Side-chain recognition between a nanobody and a secretion system C-terminal sorting domain-containing protein

The surface that the nanobody covers on its target, a secretion system C-terminal sorting domain-containing protein, is largely helical and bordered by strands and loops. Aspartates and glutamates lie among aromatic and aliphatic side chains.

Target sequence: MKEVTLLFLTIFAVLQSFAQNPDPELFKTWNLYKMEFDFGGPLYIEDIDPPIHPTLTIFEDLSFEGYGACNSFSGNFLYDEILDKLRPYNYSDTTEDCETEFHDDFELYYFEYFSLNQAHFYGIEISSSDNLQHLYFGQGQLGYWLDFIAGEPLSIKDNNSEKFKLYPNPASDQLFIKSEDAQIIKTIVYSVSGKRIMDIVPANESINIAVLAKGMYFLEITTSEGKSVEKFIKK

Starting nanobody sequence: QLQLVESGGGLVQAGGSMRLSCAASRNIGDYRMGWHRQAPGKQRELVAKIANVLGKSADSVKGRFTISRDNTKNTVYLQMNSLKVEDTAVYYCAAKRFSDTDYYWGQGTQVTVSS

Backbone model:
Amino acid sequence: MKEVTLLFLTIFAVLQSFAQNPDPELFKTWNLYKMEFDFGGPLYIEDIDPPIHPTLTIFEDLSFEGYGACNSFSGNFLYDEILDKLRPYNYSDTTEDCETEFHDDFELYYFEYFSLNQAHFYGIEISSSDNLQHLYFGQGQLGYWLDFIAGEPLSIKDNNSEKFKLYPNPASDQLFIKSEDAQIIKTIVYSVSGKRIMDIVPANESINIAVLAKGMYFLEITTSEGKSVEKFIKK
Amino acid sequence: QLQLVESGGGLVQAGGSMRLSCAASRNIGDYRMGWHRQAPGKQRELVAKIANVLGKSADSVKGRFTISRDNTKNTVYLQMNSLKVEDTAVYYCAAKRFSDTDYYWGQGTQVTVSS
């Protein structure tokens, strides 16, 4: 009885020791910083003109979505437990023509990482050069890969945006907006799908959200200095 | 000094299929490859382009034309299906490095679609 129980525990521990899961730090939004090619020097995203802010968001269920220059993409990863690799499948994208040929060509190379049935190596580390978390993703042994920096999705802040603090978050009936320097002219509540829900002129730097169903929303804040978008949760 | 030579053009009936080839004089692994066309009296227009493996076709031919490449043969292909009379044009193979603004062009091959 004890020897059989020990054997089961030993087998169970061994099986758990060989089972691999993706690094849990993978599950966030990543901003593309650099593309490496085997046929030349790297492309730094910050050098592209007109500027672009490509992204990749990876969810805990291994679904992904991202943005290139003017198009978005989505799909799923299969995790290869033996090789510690990610294999994309169920890929879909939008197919608009971008502002420039360079943006179109960039998307062709960037989206290829997610549209092909090809398993990729990945690695996550904090670089000593910038003290930021990087995701490396691709075919490093073939000389090409992506270098991402952890961060928020590109979409809603401009160079002159002030940070607005929304509180409480989650909120029940009232959502307060702290602004450092700018007077708030108006706000607009959007659903996560982008549907305009309501327009509000804040009173005493707050808005009444009591009528909203529970969930996640975006708040577009218009000031004399520009527009900003912030996320909040209605409880 | 990359040279590109198209072949496979000719006369085809509407609804038919045709495959164009573009032979390169050297390794094309460094190049984004493409096909363009110029119909009589019109400007040259992009038809399809390809990075390493992933190709994209122009809206006017999407679902009908497919670009592919075989770097071991230094060759690029355009598979044209469900051809229409308006596809009649001279078809040009094109190459550029991703960062370059200038193209290398082939001499072109005539495709004529008869009704």
């Amino acid at each position: 009885m004890k020897e059989v129980t020990l054997l089961f525990l030993t087998i169970f521990a061994v099986l758990q020791s060989f089972a691999q899961n993706p690094d849990p730090e993978l599950f966030k939004t990543w901003n593309l910083y650099k593309m490496e090619f085997d046929f030349g020097g790297p492309l730094y995203i910050e050098d592209i003109d007109p500027p672009i802010h490509p992204t990749l968001t990876i969810f805990e269920d291994l679904s992904f979505e991202g943005y290139g220059a003017c198009n978005s993409f989505s799909g799923n990863f299969l995790y290869d437990e033996i090789l510690d690799k990610l294999r994309p499948y169920n890929y879909s994208d939008t197919t608009e023509d971008c502002e420039t040929e360079f943006h179109d060509d960039f998307e062709l190379y960037y989206f290829e990482y997610f549209s092909l049935n090809q398993a990729h190596f990945y690695g996550i580390e904090i670089s000593s050069s910038d003290n930021l978390q990087h995701l490396y993703f691709g075919q490093g042994q073939l000389g090409y890969w992506l270098d991402f920096i952890a961060g928020e999705p590109l979409s809603i802040k401009d160079n002159n945006s002030e940070k607005f603090k929304l509180y409480p978050n989650p909120a029940s009936d009232q959502l307060f907006i702290k602004s450092e320097d700018a007077q708030i002219i108006k706000t607009i509540v959007y659903s996560v799908s982008g549907k305009r829900i309501m327009d509000i002129v804040p009173a005493n730097e707050s808005i009444n959200i009591a009528v909203l169903a529970k969930g996640m929303y975006f708040l577009e804040i218009t000031t004399s200095e520009g527009k900003s978008v912030e996320k909040f949760i209605k409880k | 000094q990359l040279q590109l030579v198209e072949s496979g053009g000719g006369l085809v009936q509407a609804g038919g299929s045709m495959r164009l080839s573009c032979a390169a004089s050297r390794n094309i692994g460094d190049y984004r490859m493409g096909w363009h066309r110029q119909a009589p009296g019109k400007q040259r227009e992009l038809v399809a382009k390809i990075a390493n493996v992933l190709g994209k076709s122009a809206d006017s031919v999407k679902g009908r034309f497919t670009i592919s490449r075989d770097n071991t043969k230094n060759t690029v292909y355009l598979q044209m299906n469900s051809l229409k009379v308006e596809d009649t044009a001279v078809y040009y193979c094109a190459a550029k490095r991703f960062s370059d603004t200038d193209y290398y062009w082939g001499q072109g091959t005539q495709v004529t679609v008869s009704s």

Residues are numbered sequentially along each chain, not by an antibody scheme. All structures and binding changes described here are computed, not measured in the laboratory.

Trial 1. The G55N/Y103I variant is predicted to bind worse than the starting design. Binder position 55 only grazes target Leu108 before and after, while isoleucine gives up the hydrogen bond from binder Tyr103 to target Glu101. That side chain seems the likelier source of the loss, although the mutations are not separated here.

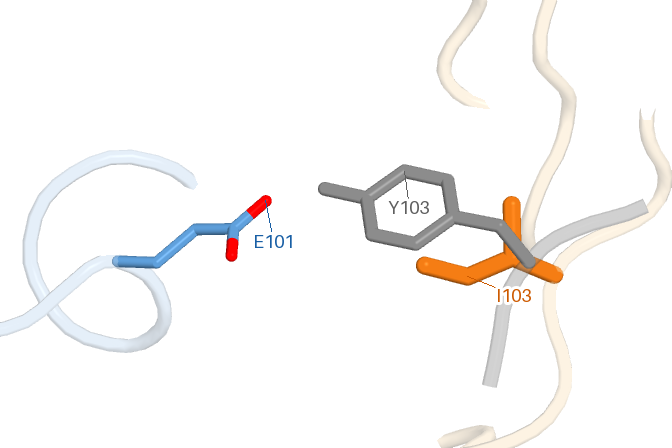
Y103I beside target Glu101, with the old side chain gray, the new one orange and the target blue. These views use one predicted model apiece and draw its polar contacts as dashes; some don't hold up in repeat predictions, and the text doesn't count them.

Trial 2. After V53I/Y103H, the binder is expected to hold the target more loosely than the running best does. Binder Ile53 keeps valine's backbone hydrogen bond to target Glu112 and its packing against Leu116. The shorter His103 scarcely reaches target Glu101, again suggesting a cost at position 103.

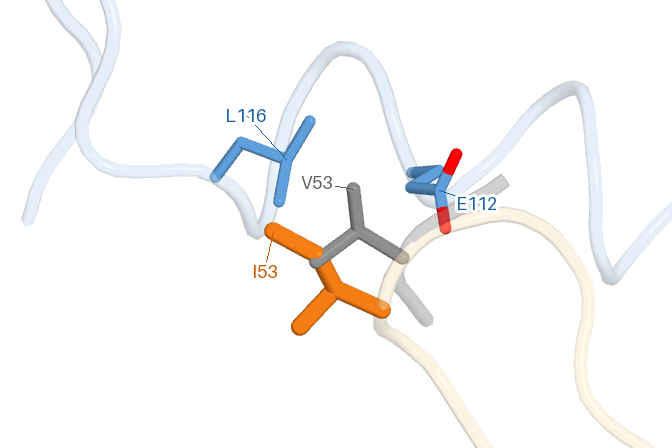
V53I with target Glu112 and Leu116.

Trial 3. If K96Y is introduced, predicted binding is severely impaired. Binder Lys96, in CDR3, forms a salt bridge with target Asp105, which a bulky, neutral tyrosine cannot reproduce. The variant cannot be placed reliably, so this explanation remains an inference.

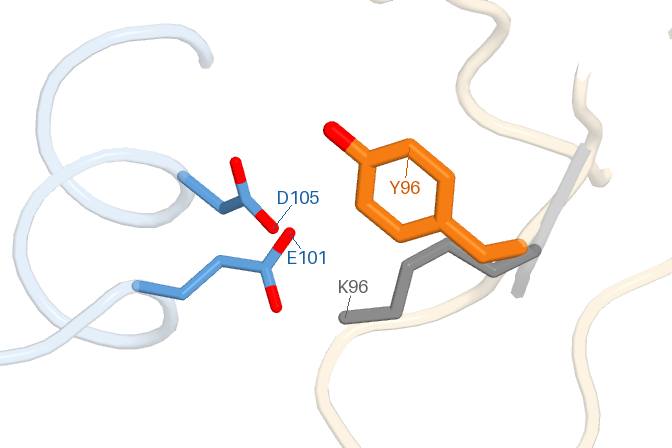
K96Y laid onto the earlier design's pose, with target Glu101 and Asp105.

Trial 4. With R32H/N52T, computed binding deteriorates sharply relative to the running best. Binder Arg32 originally pairs with target Glu101 and Asp105, and binder Asn52 hydrogen-bonds to target Glu112. The variant has no dependable binding geometry to show which replacement does the damage.

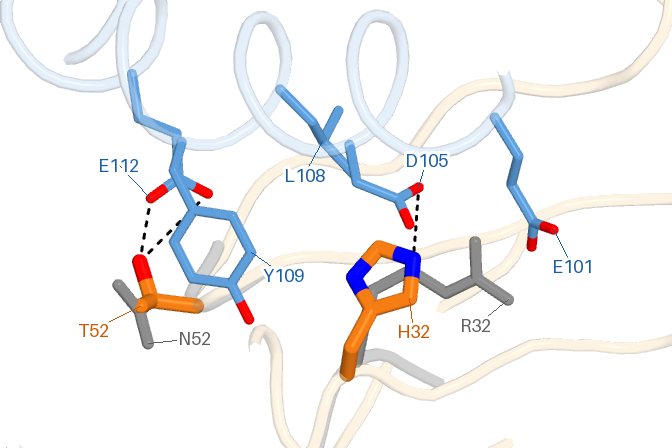
R32H/N52T with target Glu101, Asp105 and Glu112.

Trial 5. Once R32H/N52H is made, binding is expected to decrease. Binder His32 rests against target Asp105 and Tyr109 without arginine's salt bridges. His52 retains hydrogen bonding to target Glu112 and packs against Tyr109 and Tyr144. The milder loss than in trial 4 suggests that, alongside His32, position 52 tolerates histidine better than β-branched threonine.

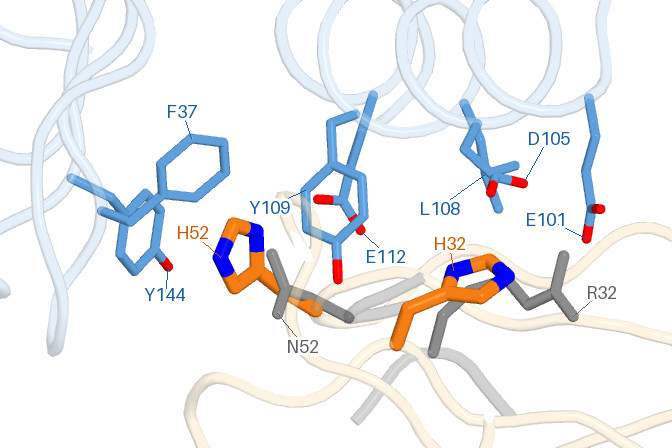
R32H/N52H with target Asp105, Tyr109, Glu112 and Tyr144.

Trial 6. For the Y103L variant, the modelled interface is weaker. Leucine loses tyrosine's hydrogen bond to target Glu101 and finds no lasting contact, and a new salt bridge from binder Lys49 to target Asp104 does not compensate. This single mutation shows that an aliphatic replacement at 103 can be costly by itself.

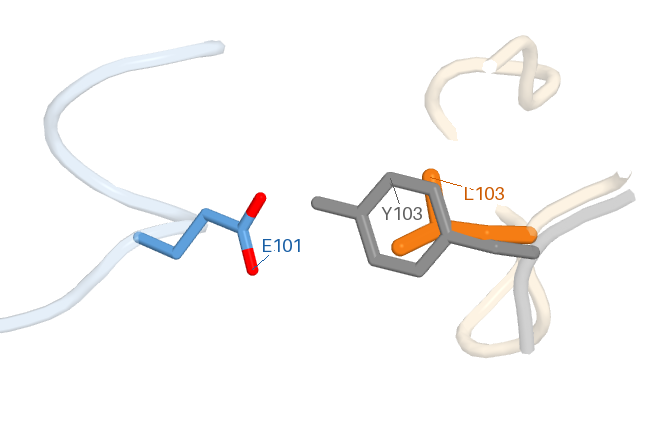
Y103L with target Glu101.

Trial 7. After Y31A/K96N, the predicted hold on the target is looser than that of the running best. Binder Tyr31 only brushes target Tyr109, whereas Lys96 pairs with target Asp105. The variant's placement is uncertain, but losing that positive charge is a plausible cause shared with trial 3.

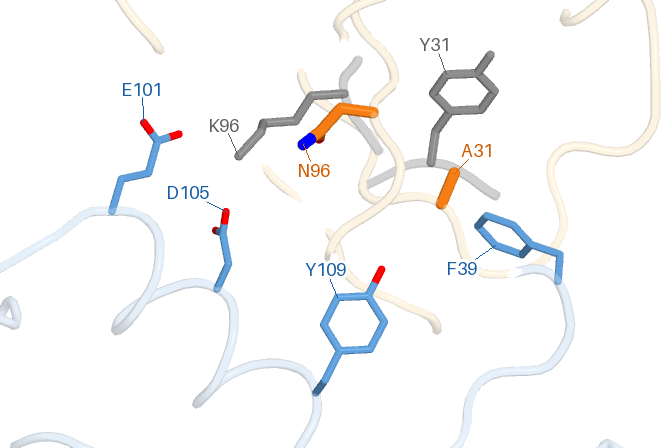
Y31A/K96N with target Phe39, Glu101, Asp105 and Tyr109.

Trial 8. If S99G is introduced, predicted binding improves greatly, and the variant becomes the running best. Serine and glycine alike hardly touch target Phe102, so local contacts do not explain the gain. Elsewhere, binder Lys49 and Lys96 gain salt bridges to target Asp104 and Glu101, respectively, and binder Lys56 settles against target Thr95. Glycine's backbone freedom may let CDR3 seat more comfortably.

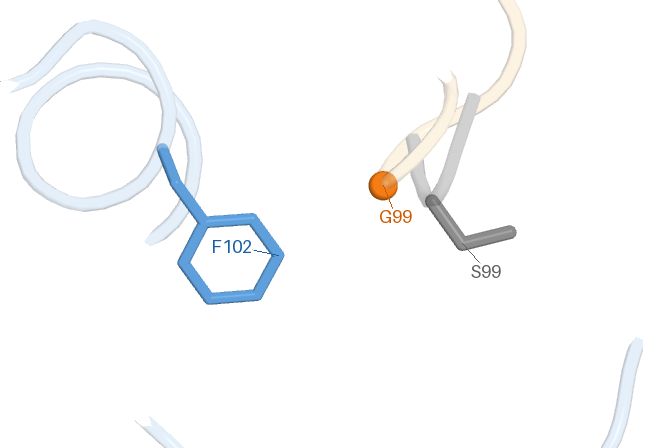
S99G with target Phe102.

Trial 9. With R32I/L54K, computed binding improves, and both mutations are carried forward. Binder Ile32 keeps arginine's packing against target Asp105 and Tyr109 but loses its salt bridges, while binder Lys49 switches from target Asp104 to Glu101. At position 54, lysine gives up leucine's contact with target Phe111 and backbone hydrogen bond to Glu112, but reaches Tyr91 and pairs with Asp93. Matching this loop carboxylate may help, though neither mutation is tested alone.

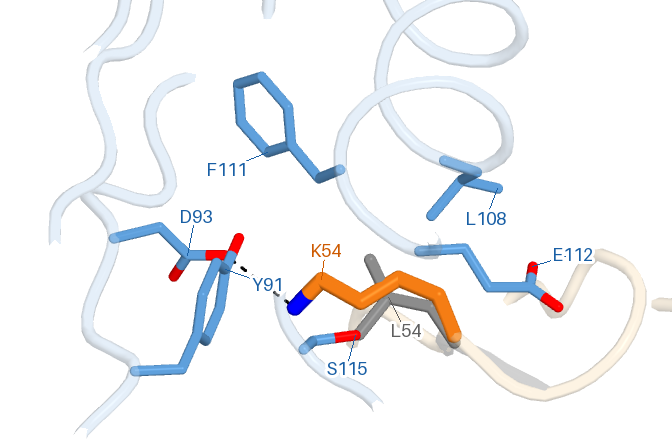
L54K with target Tyr91, Asp93, Phe111 and Glu112.

Trial 10. Once F98G is made, binding is expected to fall far below that of the running best. Binder Phe98 nestles among target Phe37, Leu43, Phe102, Asp105, Phe106 and Tyr109. Glycine offers only a backbone hydrogen bond to Tyr109, and CDR2 loses contacts too. Emptying this largely hydrophobic pocket probably accounts for the drop.

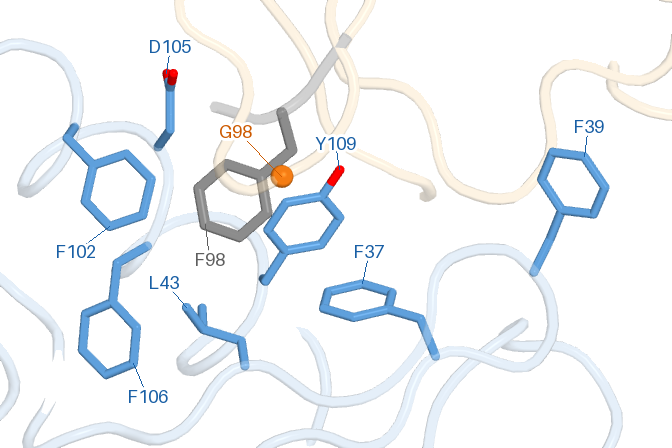
F98G with target Phe37, Leu43, Phe102, Phe106 and Tyr109.

Trial 11. The K49N/N52Y variant is predicted to bind worse. Binder Asn49 still touches target Leu108 but lacks lysine's salt bridges to Glu101 and Asp105. Tyr52 keeps the backbone hydrogen bond to target Glu112 while losing the packing there. Removing a positive charge from this acidic surface is a likely, though not isolated, cause.

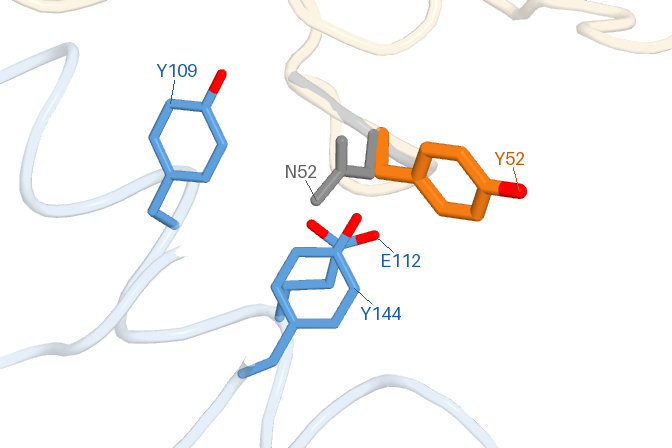
N52Y with target Tyr109, Glu112 and Tyr144.

Trial 12. After K54L/F98G, the modelled binder holds on far more loosely than the running best. Binder Leu54 regains target Phe111 and the backbone hydrogen bond to Glu112, but forfeits Tyr91 and Asp93. Gly98 again vacates the pocket, a change sufficient for a large loss in trial 10, and leucine does not rescue it.

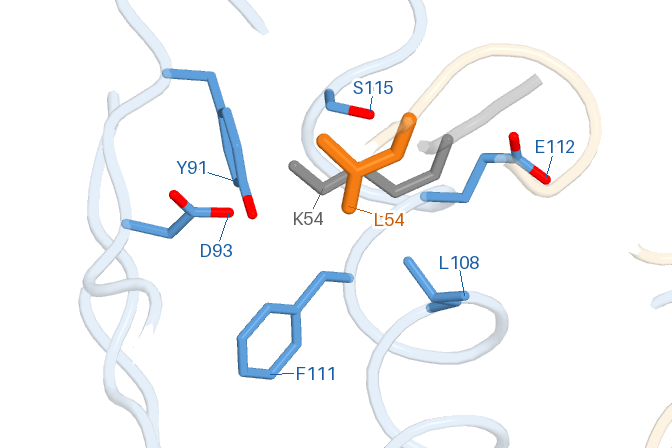
K54L with target Tyr91, Asp93, Phe111 and Glu112.

Trial 13. If N52P is introduced, the prediction is a severe impairment. Binder Pro52 lies against target Tyr109 and Glu112, but asparagine's backbone hydrogen bond to Glu112 disappears. Proline has no amide hydrogen and restricts the backbone, so it may also distort CDR2. Consistent with this, binder Lys54 shifts from target Leu108 to Phe111.

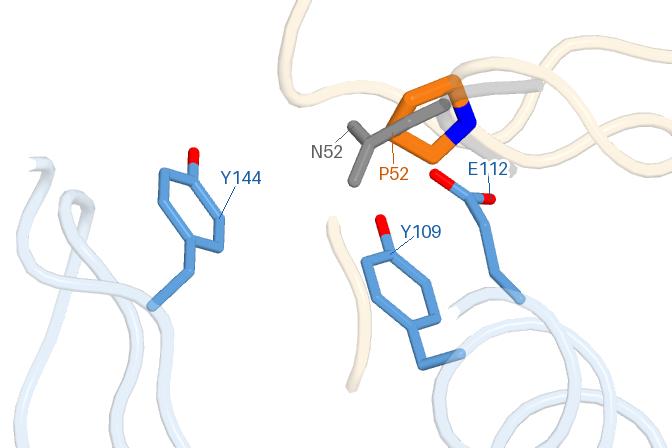
N52P with target Tyr109, Glu112 and Tyr144.

Trial 14. With K54H/Y103W, computed binding improves, giving a new running best. Binder His54 trades the salt bridge to target Asp93 for hydrogen bonds to Asp93 and Ser115. It keeps the packing against Tyr91, Leu108 and Glu112 and recovers both Phe111 and the backbone bond to Glu112. Trp103 loses the hydrogen bond to target Glu101 and scarcely touches it. Histidine's blend of packing and polarity may outweigh a cost at 103, or a large aromatic may be acceptable there.

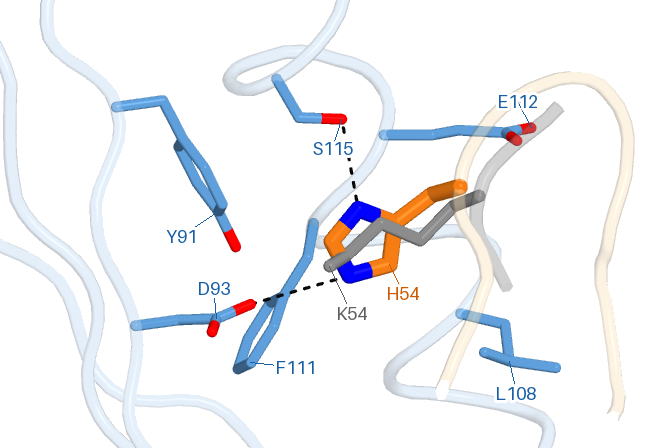
K54H with target Tyr91, Asp93, Phe111 and Ser115.

Trial 15. Once F98W is made, binding is expected to decrease sharply. Binder Trp98 touches the same target residues as phenylalanine, so those contacts alone do not explain the result. Binder Asn52, Val53 and Lys62 lose interactions with target Leu142, Glu112 and Thr95, respectively, suggesting that the larger ring disturbs the seating of the whole nanobody.

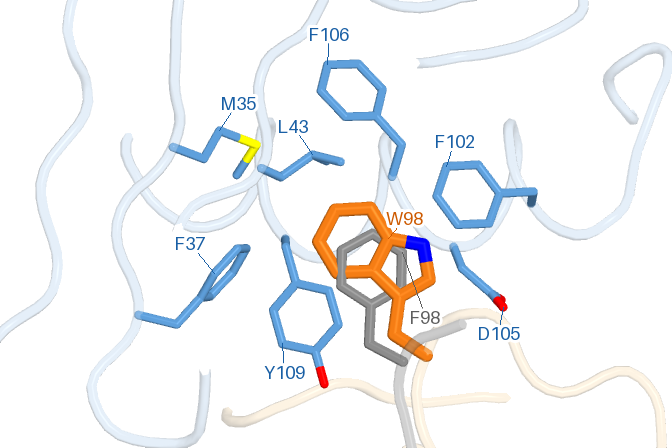
F98W with target Phe37, Leu43, Phe102, Phe106 and Tyr109.

Trial 16. For the K56S variant, the predicted interface is much weaker. Binder Lys56 lies along target Thr95, hydrogen-bonds to the backbone of Glu96 and forms salt bridges with Asp97 and Asp104. Serine merely grazes target Leu108, and binder His54 loses its hydrogen bond to target Asp93. Lysine's reach and charge both appear to suit this acidic stretch.

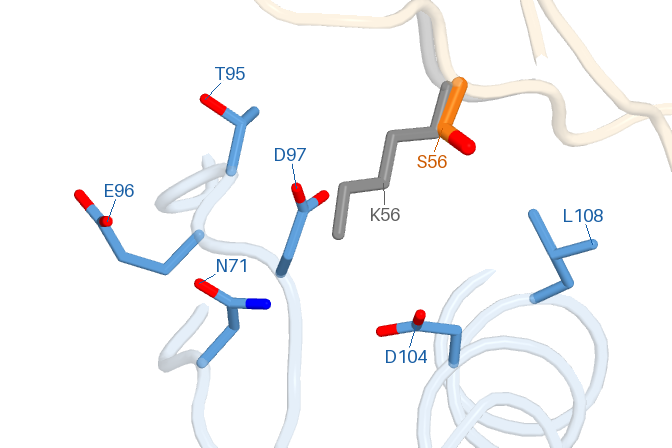
K56S with target Thr95, Glu96, Asp97 and Asp104.

The best design overall is that of trial 14. It carries R32I/L54H/S99G/Y103W, has a confidently modelled interface and is predicted to bind far better than the start.

Final sequence: QLQLVESGGGLVQAGGSMRLSCAASRNIGDYIMGWHRQAPGKQRELVAKIANVHGKSADSVKGRFTISRDNTKNTVYLQMNSLKVEDTAVYYCAAKRFGDTDWYWGQGTQVTVSS

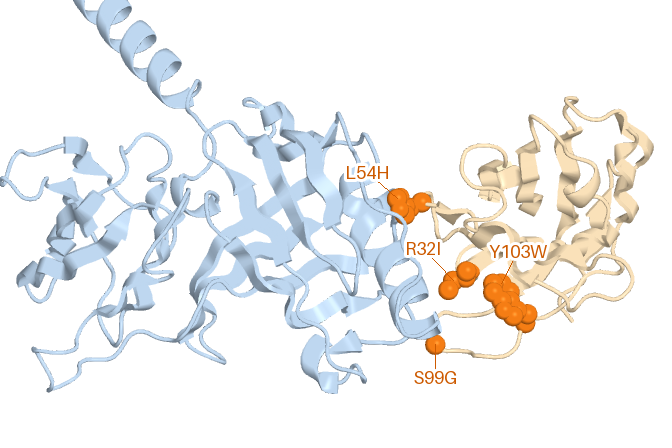
The final complex, with the target pale blue, the binder pale orange and the side chains that differ from the start as orange spheres.

Against this target, the predictions favor a fitted aromatic anchor supported by positive charges. Binder Phe98 occupies the hydrophobic pocket, with a flexible Gly99 beside it. Binder Lys49, Lys56 and Lys96 together meet target Asp97, Glu101, Asp104 and Asp105. In CDR2, the backbone of positions 52 to 54 hydrogen-bonds to target Glu112, with asparagine preferred at 52 and a side chain at 54 that both packs and reaches target Asp93, as histidine does. Position 32 need not be charged, since the best design packs isoleucine there.

The predictions disfavor shrinking or enlarging the anchor, replacing those lysines with neutral residues, placing proline or probably threonine at 52, and putting an aliphatic side chain at 103.